# Mutating a minibinder against a Paenibacillus CN hydrolase domain-containing protein

Target: MKILVSQPKLERNLEQLQAEFMMYPDITAAVFPEGYLHTNLSLACELAARTRTLVISGSKNPKDRAVIINREGEIVMDRAKYSGYESVKEEGLLITPILCDELVLREVEEANSPRTDLFVQPIGVGMFSEEQFDEWVAKAKEIASRHHAMVIGTSHADGSFRGSEVSLPIAYWIDRDGEPLFISKCDVRSRVVDLRTKEITVCEPAVKEDVS

Starting binder: MTVAQAFKELMKAVSGNKALTRLGYALWSLYADQYDYYDDDDDDDDDDEIDELFINLFQSIIELYKALQ

Backbone model:
């Protein structure tokens, strides 16, 4: 099972999704950041069906929601941020989204938590400090180990919150024992990860400015 | 001082205290809810008042925590 872990720029037309699905047709699923689908759920569903790719991301319809679109283009999860954790079974995996700062604000309690093979964390913009970066990585490792489940998280490549001059884009893949398979700080290249082999392929940029 | 700098100071000051760490992130979430990183049309005057509110709040929590130790 191959999963694209994408760090797109802030954009509203799913341009990086479309380019990356064309470049990596062998992926089974793709993870995009919080809010990346924006209000374009219909287009995202169409693209998921056309390419037969599971899409895990966030939308702003309304702000903010955790969304999973299956390979048939059907929305199988659409929950409000902070509404509680739910899982869906897709492609033989029990998948539980953790939307951005839910990681640190909502405990994934052992009691009453959904059974999970893979936690997926759409993050908005990057971390605003090294301390926040370290804390979120540490929490992701703890959740992975406690639940014996993998964690994949990814943020946008750019953007920041107002009142912050610092943004540290982040992505990670944590194994079931809490050991990181990769941690990315400010390296905004997308990655294709293979859950079976644990192989990681760093992607070429989908759009190059200076192609000759 | 920016809101993010004040928040960073809060999280550092309360490090190791689970309840205050959760409060800090909840307050950051309320601040972030005032701002959408996809929306560039913010009114700067209104934002200055909100920023100052959150800066003062974060600093007050630090002062309270230190006073109670």
């Amino acid at each position: 099972m191959k999963i694209l872990v994408s760090q797109p720029k802030l954009e509203r037309n799913l341009e990086q999704l479309q380019a990356e699905f064309m470049m990596y047709p062998d992926i089974t699923a793709a993870v995009f950041p919080e809010g990346y689908l924006h209000t374009n759920l219909s287009l995202a569903c169409e693209l998921a069906a056309r390419t037969r790719t599971l899409v895990i991301s966030g939308s702003k319809n309304p702000k903010d929601r955790a969304v999973i679109i299956n390979r048939e283009g059907e929305i199988v999860m659409d929950r409000a941020k902070y509404s509680g954790y739910e899982s869906v079974k897709e492609e033989g995996l029990l998948i539980t989204p953790i939307l951005c700062d839910e990681l640190v604000l909502r405990e994934v309690e052992e009691a009453n938590s959904p059974r999970t093979d893979l936690f997926v964390q759409p993050i908005g913009v990057g971390m605003f400090s090294e301390e926040q970066f370290d804390e979120w990585v540490a929490k992701a490792k703890e959740i992975a180990s406690r639940h014996h489940a993998m964690v994949i998280g990814t943020s946008h490549a750019d953007g920041s919150f107002r009142g912050s001059e610092v943004s540290l884009p982040i992505a990670y893949w944590i194994d079931r024992d809490g050991e990181p398979l990769f941690i990315s700080k400010c390296d905004v290249r997308s990655r294709v990860v293979d859950l079976r082999t644990k192989e990681i392929t760093v992607c070429e940029p989908a759009v190059k400015e200076d192609v000759s | 001082m920016t809101v993010a700098q004040a928040f960073k100071e809060l999280m550092k000051a309360v490090s190791g205290n689970k309840a205050l760490t959760r409060l800090g992130y909840a307050l950051w979430s309320l601040y972030a809810d005032q701002y959408d990183y996809y929306d560039d049309d913010d009114d700067d005057d209104d934002d200055d008042e909100i920023d100052e509110l959150f800066i003062n709040l974060f600093q007050s929590i630090i002062e309270l925590y230190k006073a109670l130790q």

All structures and binding effects here are computed predictions, not measurements.

## Design 1

Problem: The reference, meaning the best design so far, is initially the starting binder. Its Phe7, in helix 1, packs on target Phe128, while Asp42 (loop) and Asp45 (helix 3) make no lasting contact. p.Phe7Tyr/p.Asp42Glu/p.Asp45Glu: keep or toss, binding-wise?

Solution: Keep; predicted binding improves, and this becomes the reference. Tyr7 still meets Phe128, Glu42 grazes target Arg162 and Gly163, and Glu45 stays free. Other contacts rearrange, and no single mutation can take the credit.

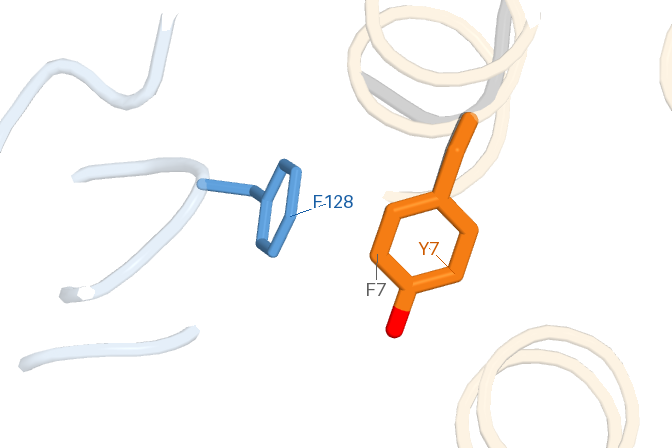
p.Phe7Tyr beside target Phe128, with the old side chain overlaid in gray, the new in orange and the target in blue. In every panel, a dashed line is a polar contact in that particular model; the text counts only contacts that most of the models share.

## Design 2

Problem: Binder Ala4 touches target Ser164, Tyr7 rests on Phe128, and loop residue Asp36 contacts target Lys60 and hydrogen-bonds to His38. Predict the consequence of p.Ala4Arg/p.Tyr7Trp/p.Asp36Ala for target engagement.

Solution: Probably much weaker engagement, with no reliable docking. Added bulk in helix 1 or the lost hydrogen bond could be responsible.

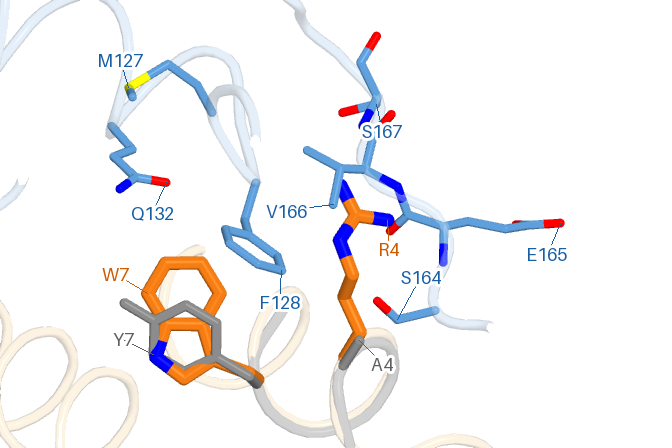
p.Ala4Arg/p.Tyr7Trp overlaid on the reference pose, near target Phe128, Ser164 and Val166.

## Design 3

Problem: Binder Tyr38, in the loop, lies against target Leu10, Glu11, Arg12 and His38, hydrogen-bonding to Glu11's backbone and, through its own backbone, to Arg12. For my report I need a short answer, if you would be so kind: what is the expected effect of p.Tyr38Phe on binding?

Solution: Expected to have little effect, so the reference stands. Phe38 keeps the packing without those hydrogen bonds, suggesting that the ring matters more than the hydroxyl.

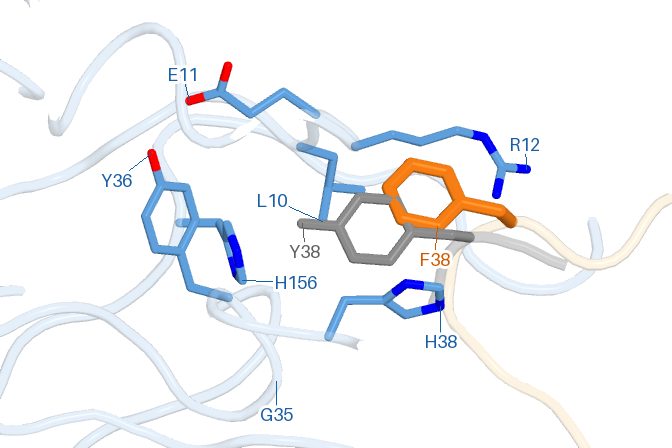
p.Tyr38Phe among target Leu10, Glu11, Arg12 and His38.

## Design 4

Problem: Binder Asp36 hydrogen-bonds to target His38 and touches Lys60. Would p.Asp36Met strengthen how the binder grips the target?

Solution: No, it weakens the predicted grip and leaves the placement uncertain. A short, acidic side chain may suit these polar neighbors better than a long, hydrophobic one.

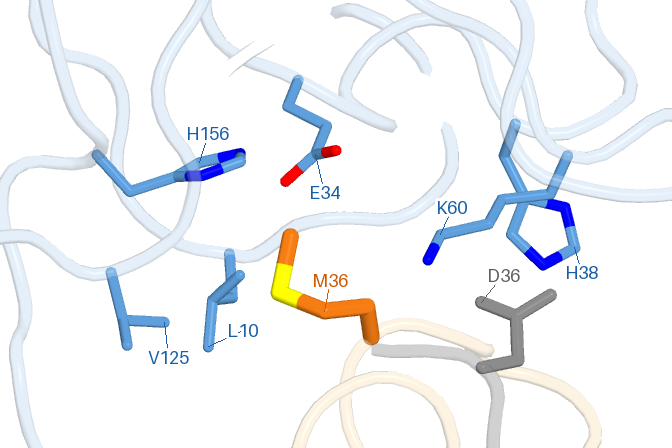
p.Asp36Met near target Glu34, His38 and Lys60.

## Design 5

Problem: Binder Thr21, in helix 2, only brushes target Glu135. p.Thr21Met: keep or toss, binding-wise?

Solution: Keep; modeled binding improves, giving a new reference. Met21 packs against Glu131 and Glu135 on a target helix. Its longer, flexible side chain probably reaches the glutamates' nonpolar stems, which threonine can hardly touch.

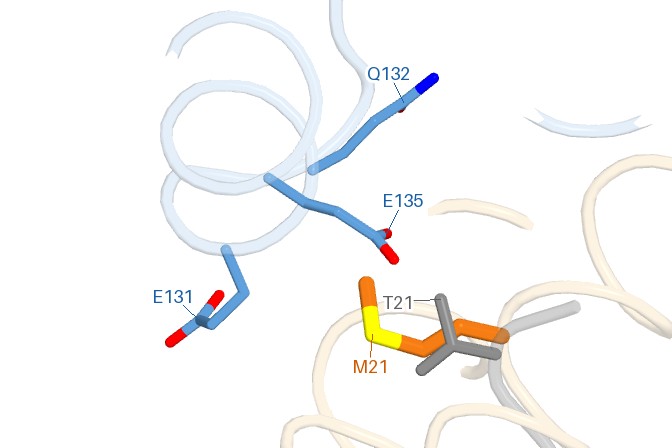
p.Thr21Met facing target Glu131, Gln132 and Glu135.

## Design 6

Problem: Binder Ala32, in helix 2, sits against target Phe161. Predict the consequence of p.Ala32Asp for target engagement.

Solution: Probably far weaker engagement; no dependable complex emerges. Pressing a carboxylate against an aromatic ring likely strips away its water without supplying a polar partner.

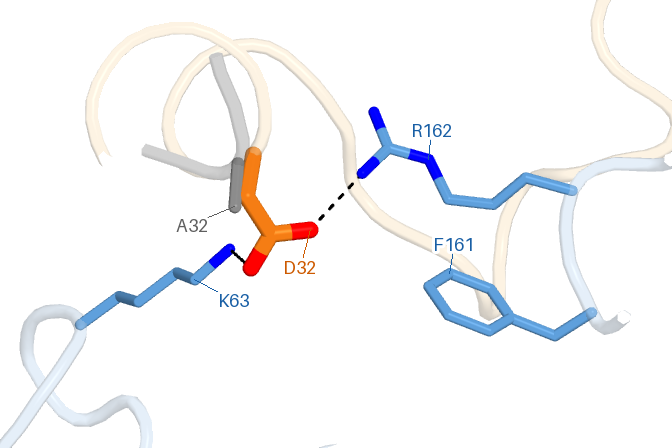
p.Ala32Asp near target Lys63, Phe161 and Arg162.

## Design 7

Problem: Binder Ser15, in the loop after helix 1, touches target Glu131. For my report, please: what is the expected effect of p.Ser15Lys on binding?

Solution: Expected to diminish binding greatly. Despite the opposite charges, Lys15 finds no steady partner. The binder shifts, its Tyr25 losing target Gln132 and Trp136 and its Tyr37 losing Phe161. The original arrangement may lack room for lysine.

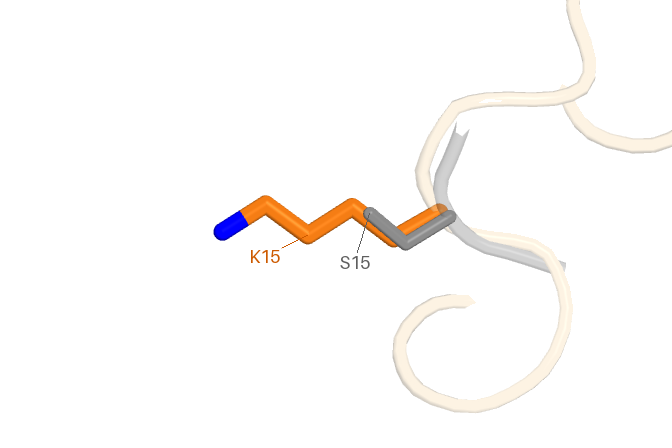
p.Ser15Lys, with the old binder overlaid on the new pose and no target residue near enough to draw.

## Design 8

Problem: Binder Lys8, in helix 1, touches target Val166 and hydrogen-bonds to its backbone. Tyr25, in helix 2, nestles among target Val104, Leu105, Gln132, Glu135 and Trp136, hydrogen-bonding to the last two. Loop residue Tyr35 packs on Phe161 and Arg162, its backbone bonding to Lys60. Would p.Lys8His/p.Tyr25Ile/p.Tyr35Phe strengthen the grip?

Solution: No, the predicted grip is far weaker, without a credible binding mode. Isoleucine lacks Tyr25's ring and hydroxyl, a plausible cause, though the other mutations may contribute.

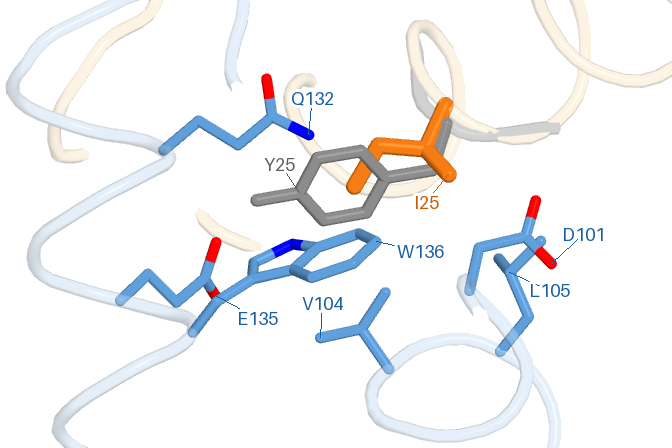
p.Tyr25Ile overlaid on the reference pose, among target Val104, Leu105, Glu135 and Trp136.

## Design 9

Problem: Binder Lys8 leans on target Val166 and hydrogen-bonds to its backbone. p.Lys8Ala: keep or toss, binding-wise?

Solution: Either; predicted binding is about the same, and the reference retains lysine. Ala8 touches target Phe128 instead, so the Val166 contact seems dispensable or compensated.

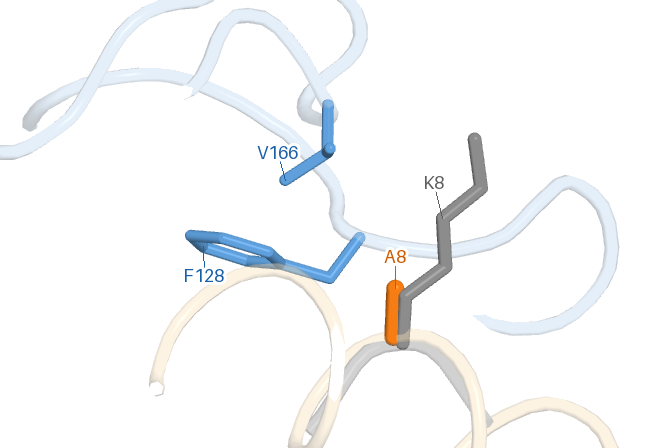
p.Lys8Ala with target Phe128 and Val166.

## Design 10

Problem: Binder Tyr7 packs against target Phe128. Predict the consequence of p.Tyr7Glu for target engagement.

Solution: Probably much weaker engagement, and the binder's position becomes uncertain. Phenylalanine and tyrosine both offer Phe128 a ring, whereas glutamate presumably brings an unwelcome charge to a nonpolar surface.

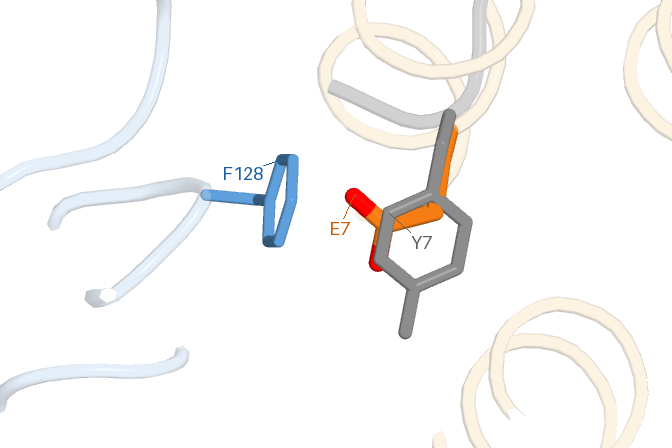
p.Tyr7Glu overlaid on the reference pose, beside target Phe128.

## Design 11

Problem: Binder Asp33, in helix 2, forms a salt bridge with target Lys63. A short answer for my report, if you would: what is the expected effect of p.Asp33Tyr on binding?

Solution: Expected to diminish binding. Tyr33 holds Lys63 only through a backbone hydrogen bond. Losing the charge pair is a likely reason, although contacts also change at binder Arg22 and Tyr25.

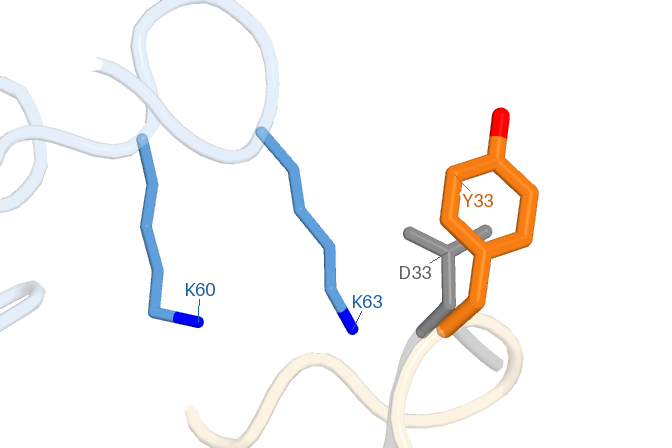
p.Asp33Tyr near target Lys60 and Lys63.

## Design 12

Problem: Binder Arg22, in helix 2, forms a salt bridge with target Glu107. Would p.Arg22His strengthen how the binder grips the target?

Solution: Yes, it strengthens predicted binding and becomes the reference. His22 packs on target Val104 and Leu105 and hydrogen-bonds to Glu135. A compact polar ring apparently serves this mixed surface better than arginine's charge pair does.

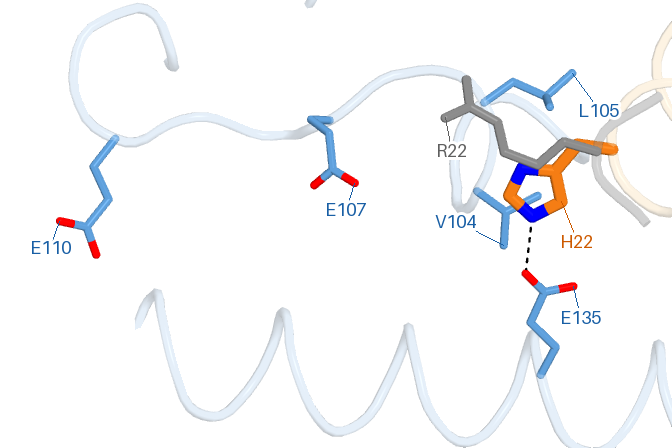
p.Arg22His near target Val104, Leu105, Glu107 and Glu135.

## Design 13

Problem: In binder helix 1, Ala4 skims target Phe128, Phe161, Ser164 and Val166, while Met11 packs on Phe128. His22 contacts Val104, Leu105 and Glu135. p.Ala4Phe/p.Met11Ile/p.His22Tyr: keep or toss, binding-wise?

Solution: Toss; modeled binding worsens sharply. Phe4 reaches Phe128, but Ile11 loses contact and Tyr22 keeps only Leu105. The binder moves, and its Tyr7 leaves Phe128. Crowding by the larger rings is possible, but the causes cannot be separated.

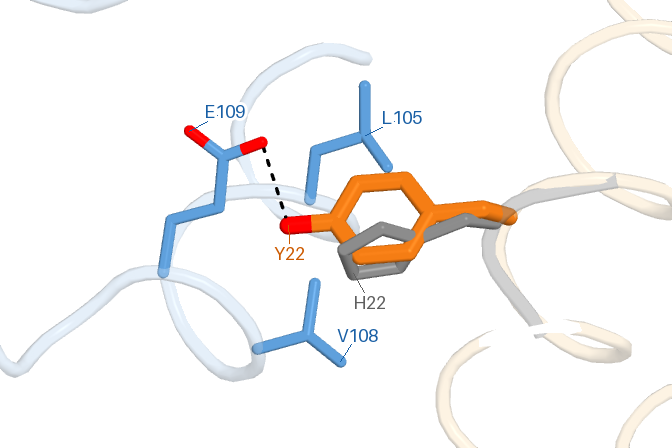
p.His22Tyr near target Leu105, Val108 and Glu109, with the old binder overlaid on the new pose.

## Design 14

Problem: In the binder's loop, Asp36 hydrogen-bonds to target His38, Tyr37 packs on Leu10 and Phe161, and Tyr38 lies along Leu10, Glu11 and Arg12. Predict the consequence of p.Asp36Arg/p.Tyr37Arg/p.Tyr38His for target engagement.

Solution: Probably far weaker engagement, with no trustworthy pose. Together the mutations remove both tyrosine rings and add positive charge near target Arg12 and Lys60; either change could hurt.

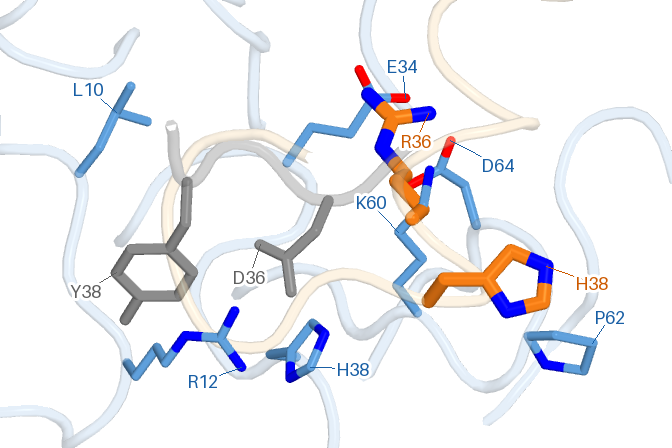
p.Asp36Arg/p.Tyr38His overlaid on the reference pose, near target Leu10, Arg12, His38 and Lys60.

## Design 15

Problem: Binder Met11 touches target Phe128, while Tyr38 packs on Leu10, Glu11 and Arg12 and hydrogen-bonds to Glu11's backbone. For my report, kindly tell me: what is the expected effect of p.Met11Leu/p.Tyr38Phe on binding?

Solution: Expected to enhance binding, so both mutations enter the reference. Leu11 packs on target Gln132, as binder Met21 now does, and Phe38 adds contact with target His38. The neutral result in Design 3 points toward Leu11, but that reference differed and leucine is never tested alone.

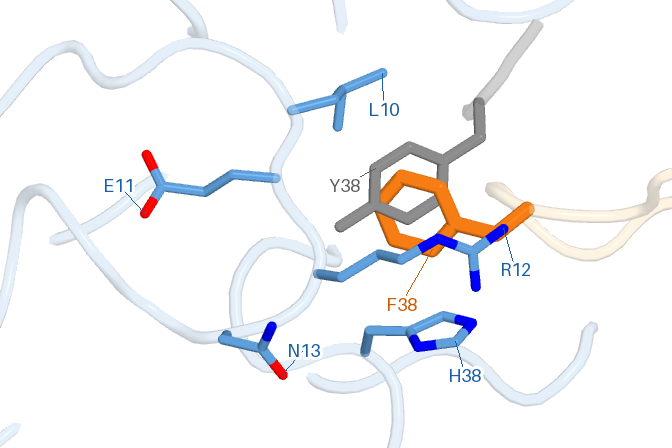
p.Tyr38Phe beside target Leu10, Glu11, Arg12 and His38.

## Design 16

Problem: Binder Ala26, in helix 2, lies just within reach of target Leu105. Would p.Ala26Leu strengthen the grip?

Solution: No, predicted binding stays roughly where it is, and the reference keeps alanine. Leu26 does pack on Leu105; the contacts do not explain why this brings no gain.

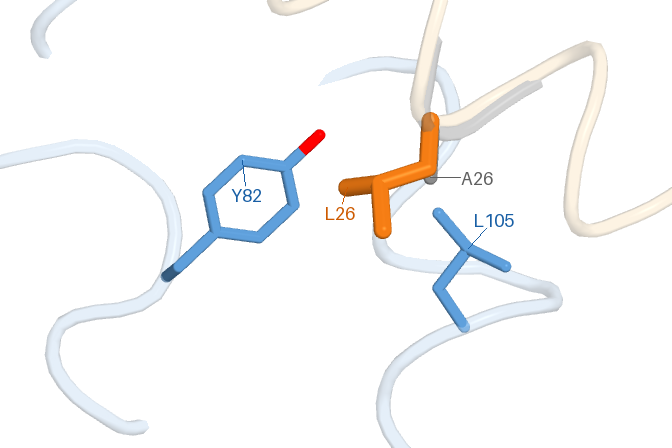
p.Ala26Leu near target Tyr82 and Leu105.

## What the target wants from a binder

Design 15 is the best overall, with a confidently modeled interface and far better predicted binding than the start. It carries p.Phe7Tyr/p.Met11Leu/p.Thr21Met/p.Arg22His/p.Tyr38Phe/p.Asp42Glu/p.Asp45Glu.

Final binder: MTVAQAYKELLKAVSGNKALMHLGYALWSLYADQYDYFDDDEDDEDDDEIDELFINLFQSIIELYKALQ

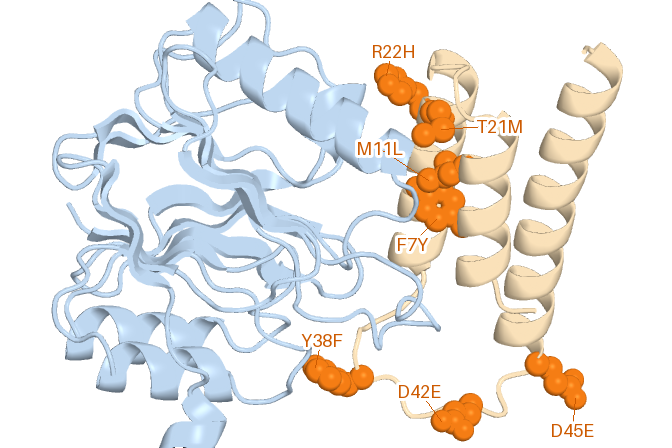
The final complex, with the target pale blue, the binder pale orange and side chains differing from the start as orange spheres.

The predictions favor covering target Phe128 and Phe161 with aromatic or small nonpolar side chains. Binder Tyr7 meets the first, Ala32, Tyr35 and Tyr37 meet the second, and Trp28 spans both.

Against the target helices bearing Val104, Leu105 and Glu131 through Trp136, they favor methionine's reach at binder position 21 and polar rings that both pack and hydrogen-bond, His22 and Tyr25. Leu11 fits alongside, and the small Ser15 hydrogen-bonds to Glu131. The binder's loop appears to need aspartate at 36, while tyrosine or phenylalanine serves at 38, against target Leu10 through Arg12. Asp33 suits target Lys63, although it ends up near the like-charged Asp64.

The predictions disfavor acids at binder positions 7 and 32, lysine at 15, tyrosine at 33 and methionine at 36. Bulk at 4, isoleucine at 25 and arginines in the loop are suspect, but appear only in combinations. Positions 8 and 26 tolerate alanine and leucine, respectively, without predicted benefit.